The target was putative ferrous iron transport protein A from Bdellovibrio.

Target sequence: MNLHDMTIKSGQSVEITGFAGEDVLRERLHEMGLRVGSIITILGKAPFGGPLLIRFNTSFLALRKEEASCALVMLK

Starting nanobody (VHH), numbered sequentially along the chain: QLQLVESGGGLVQAGGSMRLSCAASGSIIGSPMGWHRQAPGKQRELVAAILYSITRYDDSVKGRFTISRDNTKNTVYLQMNSLKVEDTAVYYCARGLITPGGRQYWGQGTQVTVSS

Structure prediction before any mutation:
């Protein structure tokens, strides 16, 4: 599944298992410090396809849906 | 570079209230904003975050702390009620990562000391 999957709820943690999709979007995720093995907590989802708020380590960030779709994850 | 300046910290009795402010040197519209705290001997932890209408709190402060923002003043607030000695820490305002080329920005920190 990817990080945009609607079955992932706020408060859940996931692990990044890989990246897919456009090279430029994958590079953006890398620039924000996301890596295979990163543990992410979902803090919230904006309605109407808006951004996803997540936390990892001491960082928190907003991802647009197209960016979130490029992060492959598994539930922890 | 974005500067974040916290204010409003100090000494407060347990059970009391305190409001922290974080003034940003530039626009924070659309940016994820948050408050972290670091108690002596502990790692810095996110206690509250806000993005648009989304707010999220650490379980230890849920129901007692409220994060809010005023985009016209480029300011983020943390209202802290029912304070406990365990809330004693340096509180840091932060702007979270946004894409592309984003980085997390930190304020200098403001000390909050809760006495019994």
């Amino acid at each position: 599944m990817n990080l945009h999957d609607m079955t992932i709820k706020s408060g859940q943690s996931v692990e990044i298992t890989g990246f897919a999709g456009e090279d430029v979007l994958r590079e953006r995720l890398h620039e924000m410090g996301l890596r295979v093995g990163s543990i992410i907590t979902i803090l919230g989802k904006a309605p109407f396809g808006g951004p996803l708020l997540i936390r990892f380590n001491t960082s928190f960030l907003a991802l647009r849906k197209e960016e979130a779709s490029c992060a492959l994850v598994m539930l922890k | 570079q974005l500067q974040l300046v916290e204010s409003g910290g100090g000494l407060v009795q347990a059970g009391g209230s305190m409001r922290l402010s974080c003034a940003a040197s530039g626009s924070i519209i659309g940016s994820p904003m948050g408050w972290h705290r670091q108690a002596p001997g502990k790692q810095r932890e996110l206690v509250a975050a806000i993005l648009y209408s989304i707010t999220r709190y650490d379980d230890s402060v849920k129901g007692r702390f409220t994060i809010s923002r005023d985009n016209t003043k480029n300011t983020v607030y943390l209202q802290m009620n029912s304070l406990k000695v365990e809330d004693t820490a340096v509180y840091y305002c932060a702007r979270g990562l946004i894409t592309p080329g984003g980085r997390q920005y930190w304020g200098q920190g403001t000390q909050v000391t809760v006495s019994s």

All structures and outcomes described here are predictions from a structural model, unverified by experiment.

## Step 1: Positions 32 and 52

Once Pro32Leu/Tyr52Gly was made in the binder, the predicted interaction was severely undermined. In CDR1, Pro32 had rested against target Phe60, Leu61 and Ala62, while Tyr52 in CDR2 had covered target Pro51. The variant could not be placed reliably, so neither substitution could be singled out. The starting design remained the incumbent, the best design so far.

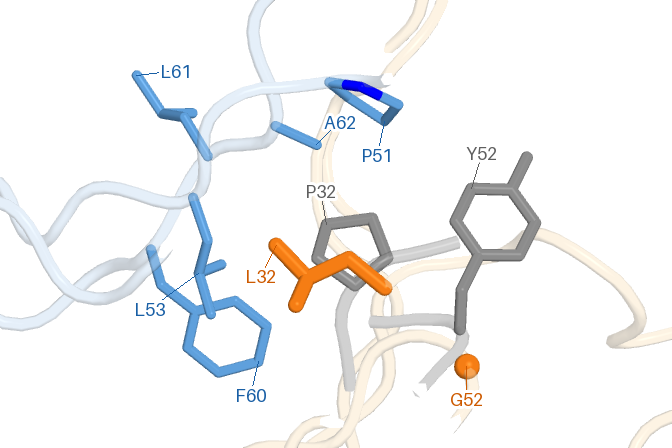
Pro32Leu/Tyr52Gly near target Pro51, Phe60, Leu61 and Ala62, with old side chains gray, new ones orange and target residues blue. Only one of the repeated predictions is pictured each time, with dashes for its possible hydrogen bonds; the description keeps to bonds found in a majority of the models.

## Step 2: Positions 95 and 97

Assessed for binding, Arg95Ser/Leu97Pro was predicted to be far weaker than the incumbent, and gave no dependable pose. In CDR3, Arg95 had only grazed target Phe60, but Leu97 had packed against target Met32, Phe56 and Leu61 and formed backbone hydrogen bonds with Phe60 and Ala62. Proline lacks an amide hydrogen and may have disrupted that pairing.

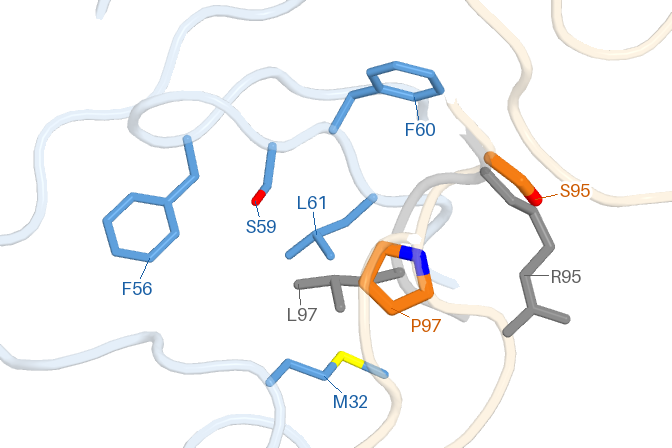
Arg95Ser/Leu97Pro near target Met32, Phe56, Phe60 and Leu61.

## Step 3: Positions 56 and 99

According to the prediction, Arg56Tyr/Thr99Gly bound better, and it became the incumbent. Binder Tyr56 gave up arginine's hydrogen bond to the backbone of target Leu43, but kept the packing there and hydrogen-bonded to target Arg55. Removing a positive charge near that arginine may have helped.

Binder Gly99 lost threonine's hydrogen bond to target Glu67 and most of its contact with Met32, from which binder Leu97 also withdrew. These losses suggested, without proving, that the gain came from position 56.

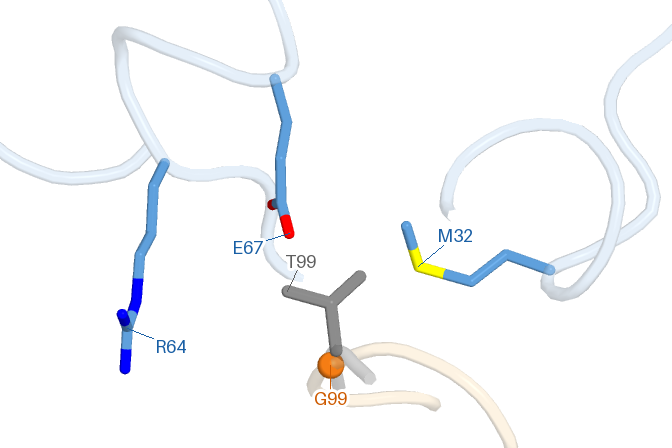
Thr99Gly near target Met32, Arg64 and Glu67.

## Step 4: Positions 32 and 94

With Pro32Trp/Ala94Phe in place, the modelled interaction was far weaker than the incumbent's. Both original side chains were small and lay against target Phe60. Large aromatics probably left its ring too little room, although no reliable complex emerged to show this.

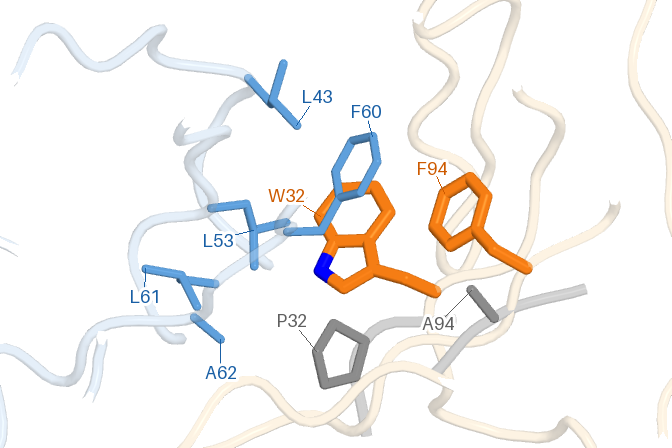
Pro32Trp/Ala94Phe near target Leu53, Phe60 and Ala62.

## Step 5: Positions 33 and 54

The Met33Val/Ile54Trp variant was computed to bind much less strongly than the incumbent. Binder residue 33 only brushed target Phe60 in either form. Trp54 kept isoleucine's contacts with target Gly44, Lys45, Ala46 and Leu53 and added Leu43. However, binder Leu51 lost target Leu53 and Ala62, and binder Ala49 lost target Phe60, suggesting that the bulky indole had unseated its neighbours.

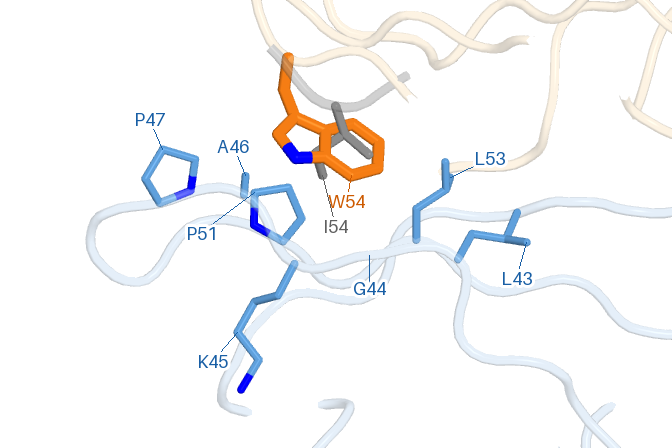
Ile54Trp near target Leu43, Gly44, Lys45, Ala46 and Leu53.

## Step 6: Position 96

In the prediction, Gly96Val bound far worse than the incumbent, with no trustworthy placement on the target. Binder Gly96 had made only slight contact with target Phe60, but it directly preceded the backbone-paired Leu97. Its value probably lay in the space it left or the backbone shape it allowed.

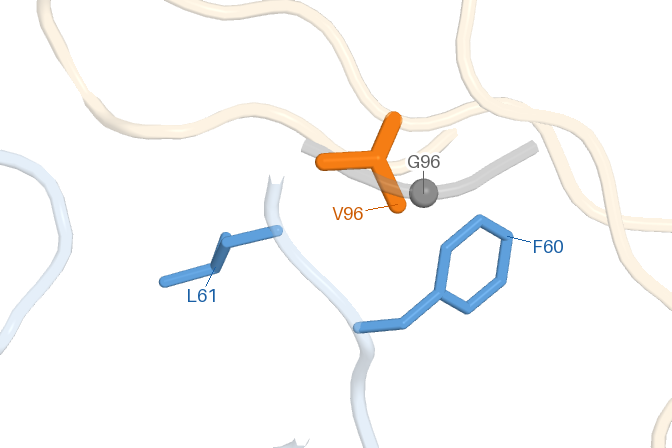
Gly96Val near target Phe60 and Leu61.

## Step 7: Positions 49 and 94

Once Ala49Gly/Ala94Tyr was introduced, predicted binding fell far below the incumbent's. Both alanines had packed against target Phe60. Gly49 nearly lost that contact, whereas Tyr94 kept it and added a hydrogen bond to the Phe60 backbone. Despite some new packing elsewhere, binder His36 left target Phe60, and binder Gln104 lost its bond to the target Thr58 backbone. The added contacts apparently could not make up for a disturbed pocket.

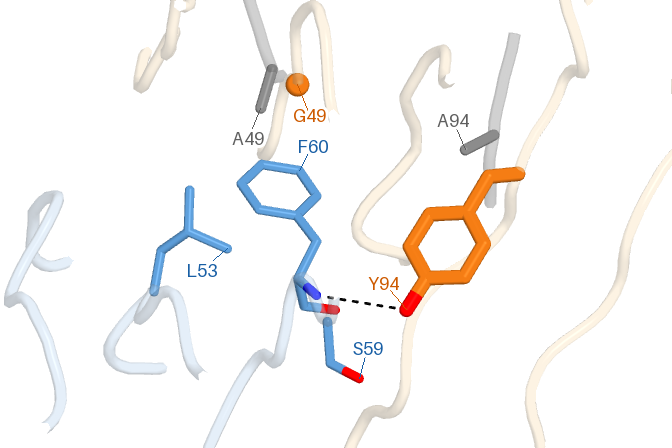
Ala49Gly/Ala94Tyr near target Leu53, Ser59 and Phe60.

## Step 8: Positions 52 and 94

When its binding was modelled, Tyr52His/Ala94Gly came out weaker than the incumbent. Binder Tyr52 had leaned on target Pro51, and binder Ala94 on target Phe60; their smaller replacements scarcely reached these partners. Lost nonpolar packing at either site could have explained the decline.

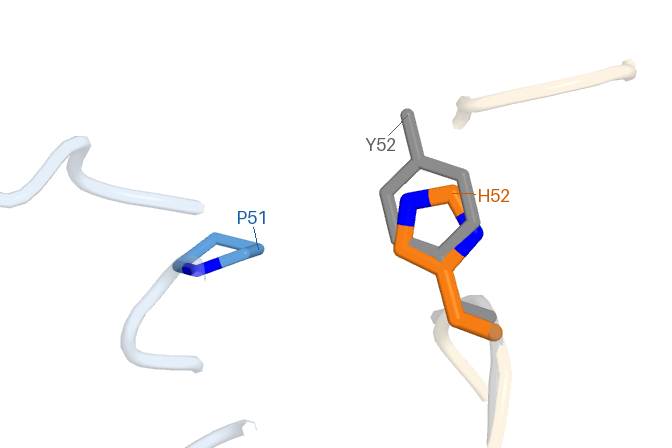
Tyr52His beside target Pro51.

## Step 9: Positions 34 and 95

The model had Gly34Ile/Arg95Asp binding far worse than the incumbent and found no convincing pose. Both original residues had only skimmed target Phe60, so their contacts did not explain the result. Crowding by isoleucine and the charge reversal at 95 were both possible causes.

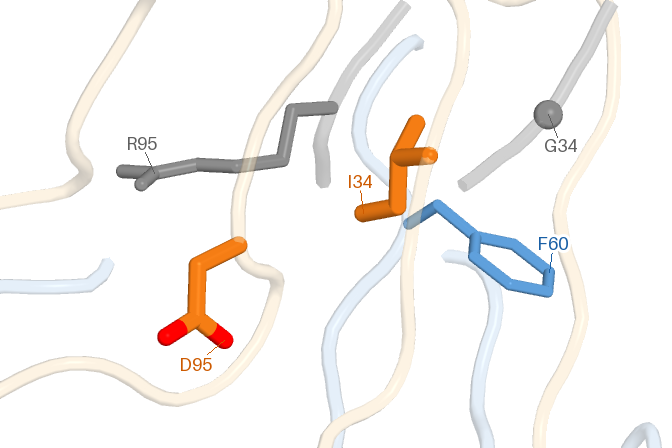
Gly34Ile/Arg95Asp near target Phe60.

## Step 10: Positions 54 and 56

Once Ile54Leu/Tyr56Trp was made, the predicted interaction was strengthened, and both substitutions passed into the new incumbent. Leu54 retained target Gly44, Lys45 and Leu53 but released Ala46. Trp56 stayed on target Leu43 and packed against Arg55 in place of hydrogen-bonding to it. A broad indole suits both an aliphatic neighbour and an arginine, which may have contributed. In CDR3, Leu97 regained target Met32 and Ile98 reached target Ala62. Neither substitution was tested alone.

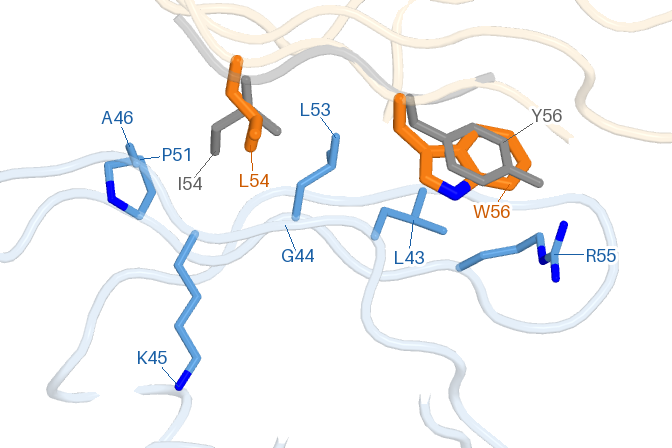
Ile54Leu/Tyr56Trp near target Leu43, Gly44, Lys45, Leu53 and Arg55.

## Step 11: Position 56

Assessed against the incumbent, Trp56Leu was predicted to bind much less strongly. Leucine kept target Leu43 and picked up Gly44 and Leu53, but no longer packed against Arg55. Binder Leu51 also lost target Leu53 and Ala62. This lone substitution suggested that hydrophobicity was not enough at 56, and that a ring extending to target Arg55 mattered.

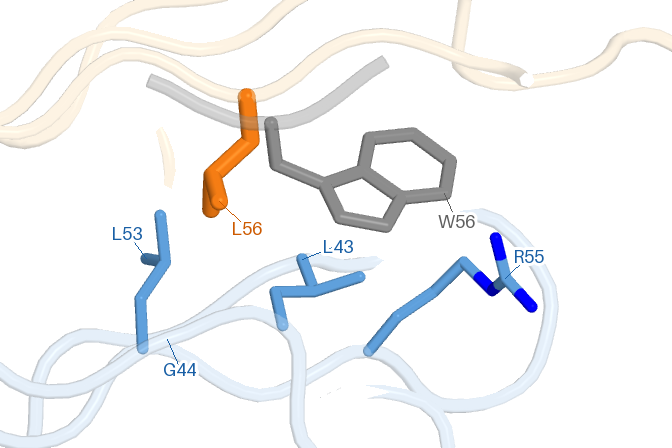
Trp56Leu near target Leu43, Gly44, Leu53 and Arg55.

## Step 12: Positions 54 and 58

According to the prediction, Leu54Phe/Asp58Ala bound worse than the incumbent. Phe54 exchanged target Lys45 for Leu43, keeping Gly44 and Leu53. Binder Asp58 had lightly touched target Arg55, whereas alanine made no lasting contact. Either a poorly fitting ring or the loss of a weak charge attraction could have been responsible.

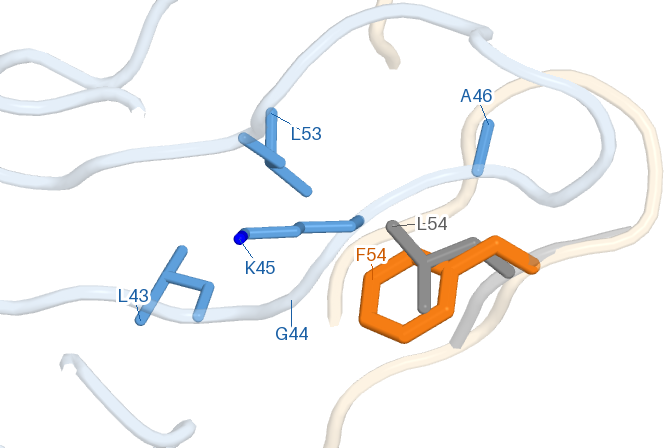
Leu54Phe near target Leu43, Gly44, Lys45 and Leu53.

## Step 13: Position 99

With Gly99Ser introduced, the computed interaction grew stronger, and the variant became the incumbent. Glycine had hardly reached target Met32. Serine packed against target Arg28 and Met32 and hydrogen-bonded through its own backbone to target Arg64, although binder Pro100 lost its contact with Arg28. A small side chain apparently seated this part of CDR3 better than none.

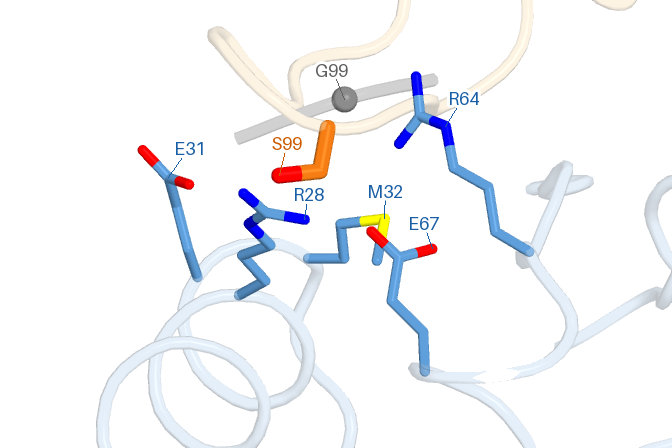
Gly99Ser near target Arg28, Met32 and Arg64.

## Step 14: Positions 96 and 101

The Gly96Val/Gly101Arg variant was expected to bind far less strongly than the incumbent. Binder Gly101 had grazed target Glu31, and arginine found no steady partner. Val96 pressed against target Phe60 and Leu61, where glycine had made little contact. Binder residues 98 and 99 gained contacts, but Leu97 lost target Met32 and its backbone bond to Phe60, as though the loop had shifted.

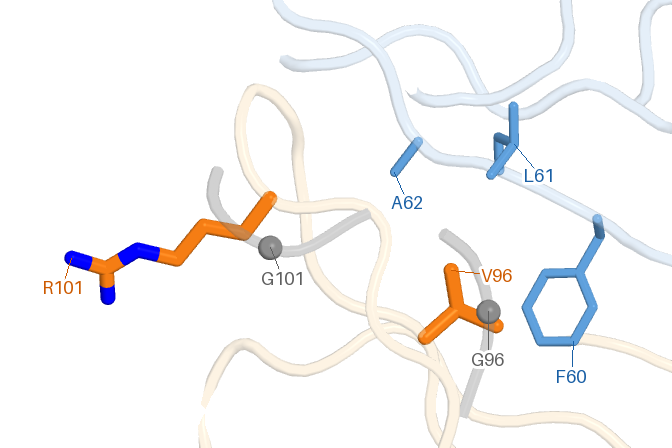
Gly96Val/Gly101Arg with target Phe60, Leu61 and Ala62.

## Step 15: Position 96

In the prediction, Gly96Val alone bound far worse than the current incumbent, so valine was sufficient for a large loss. It again packed against target Phe60 and Leu61. Binder Pro32 and Ala49 came away from target Phe60, and binder Leu51 from target Leu53. New contacts, including a salt bridge from binder Asp58 to target Arg55, did not compensate.

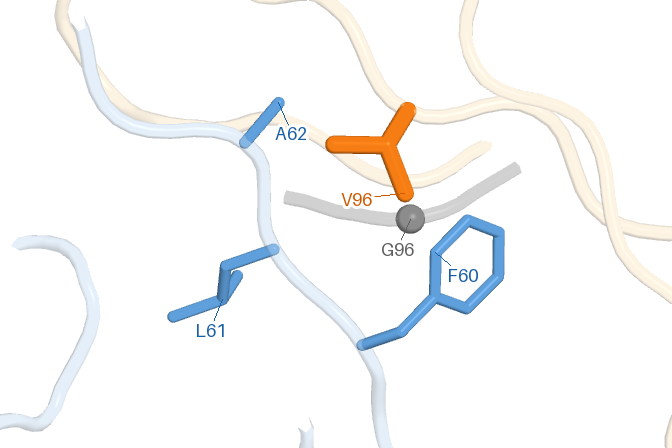
Gly96Val near target Phe60, Leu61 and Ala62.

## Step 16: Positions 52 and 104

Once Tyr52Phe/Gln104Met was made, the predicted interaction was roughly preserved, and the incumbent was kept. Phe52 covered target Pro51 as tyrosine had, suggesting that the hydroxyl was dispensable. Met104 still packed against target Ser59 and Phe60 but lacked glutamine's hydrogen bonds to the backbone of Thr58 and Phe60. Those bonds may have added little, or nonpolar packing may have offset their loss.

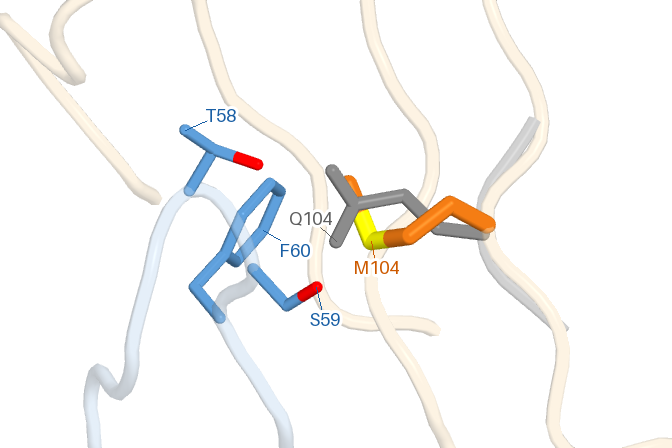
Gln104Met near target Thr58, Ser59 and Phe60.

## Step 17: Position 96

When its binding was computed, Gly96Asn was far weaker than the incumbent. Unlike glycine, asparagine packed against target Phe60 and hydrogen-bonded to its backbone. Yet binder Ala49 lost that residue, and binder Leu51 lost target Leu53 and Ala62. Polar and nonpolar replacements had fared alike, pointing to a constraint of space or backbone shape.

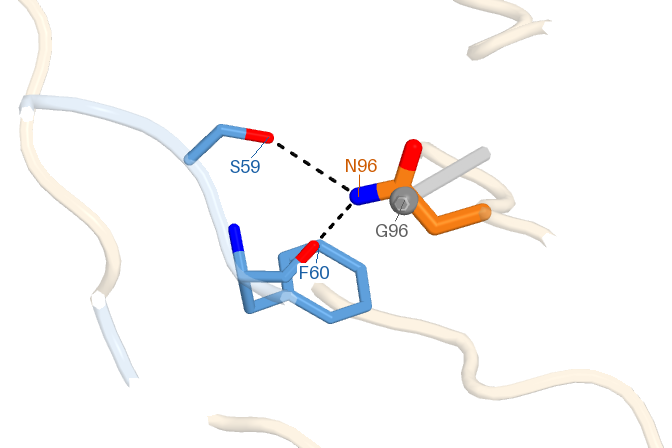
Gly96Asn near target Ser59 and Phe60.

## What the predictions favored

The best design came from step 13. It carried Ile54Leu/Arg56Trp/Thr99Ser relative to the start and was predicted to bind far better, with a confidently modelled interface.

Final sequence: QLQLVESGGGLVQAGGSMRLSCAASGSIIGSPMGWHRQAPGKQRELVAAILYSLTWYDDSVKGRFTISRDNTKNTVYLQMNSLKVEDTAVYYCARGLISPGGRQYWGQGTQVTVSS

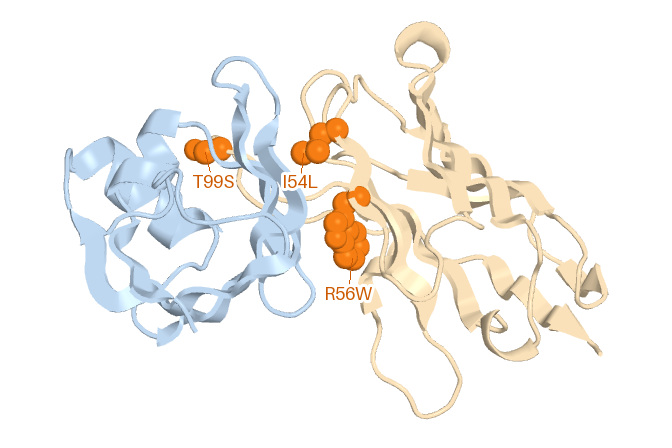
The final complex, with the target pale blue, the binder pale orange and the side chains changed from the start as orange spheres.

The predictions favored a binder that cradled target Phe60 with Pro32, His36, Leu46, Ala49 and Ala94, while Leu97 paired its backbone with the same target strand. Glutamine at 104 completed this packing, with methionine apparently tolerated. In CDR2, they favored Leu51 against target Pro51, Leu53 and Ala62, tyrosine or phenylalanine at 52 over target Pro51, leucine at 54, and tryptophan at 56 across target Leu43 and Arg55. At 99, serine was preferred to glycine.

The clearest things to avoid were a side chain at binder position 96 and leucine in place of Trp56. Paired substitutions argued less directly against bulk at 32, 34 and 94, glycine at 49, 52 and 94, aromatics at 54, and proline at 97. New contacts were not favored when they came at the expense of the existing fit around target Phe60 and Leu53.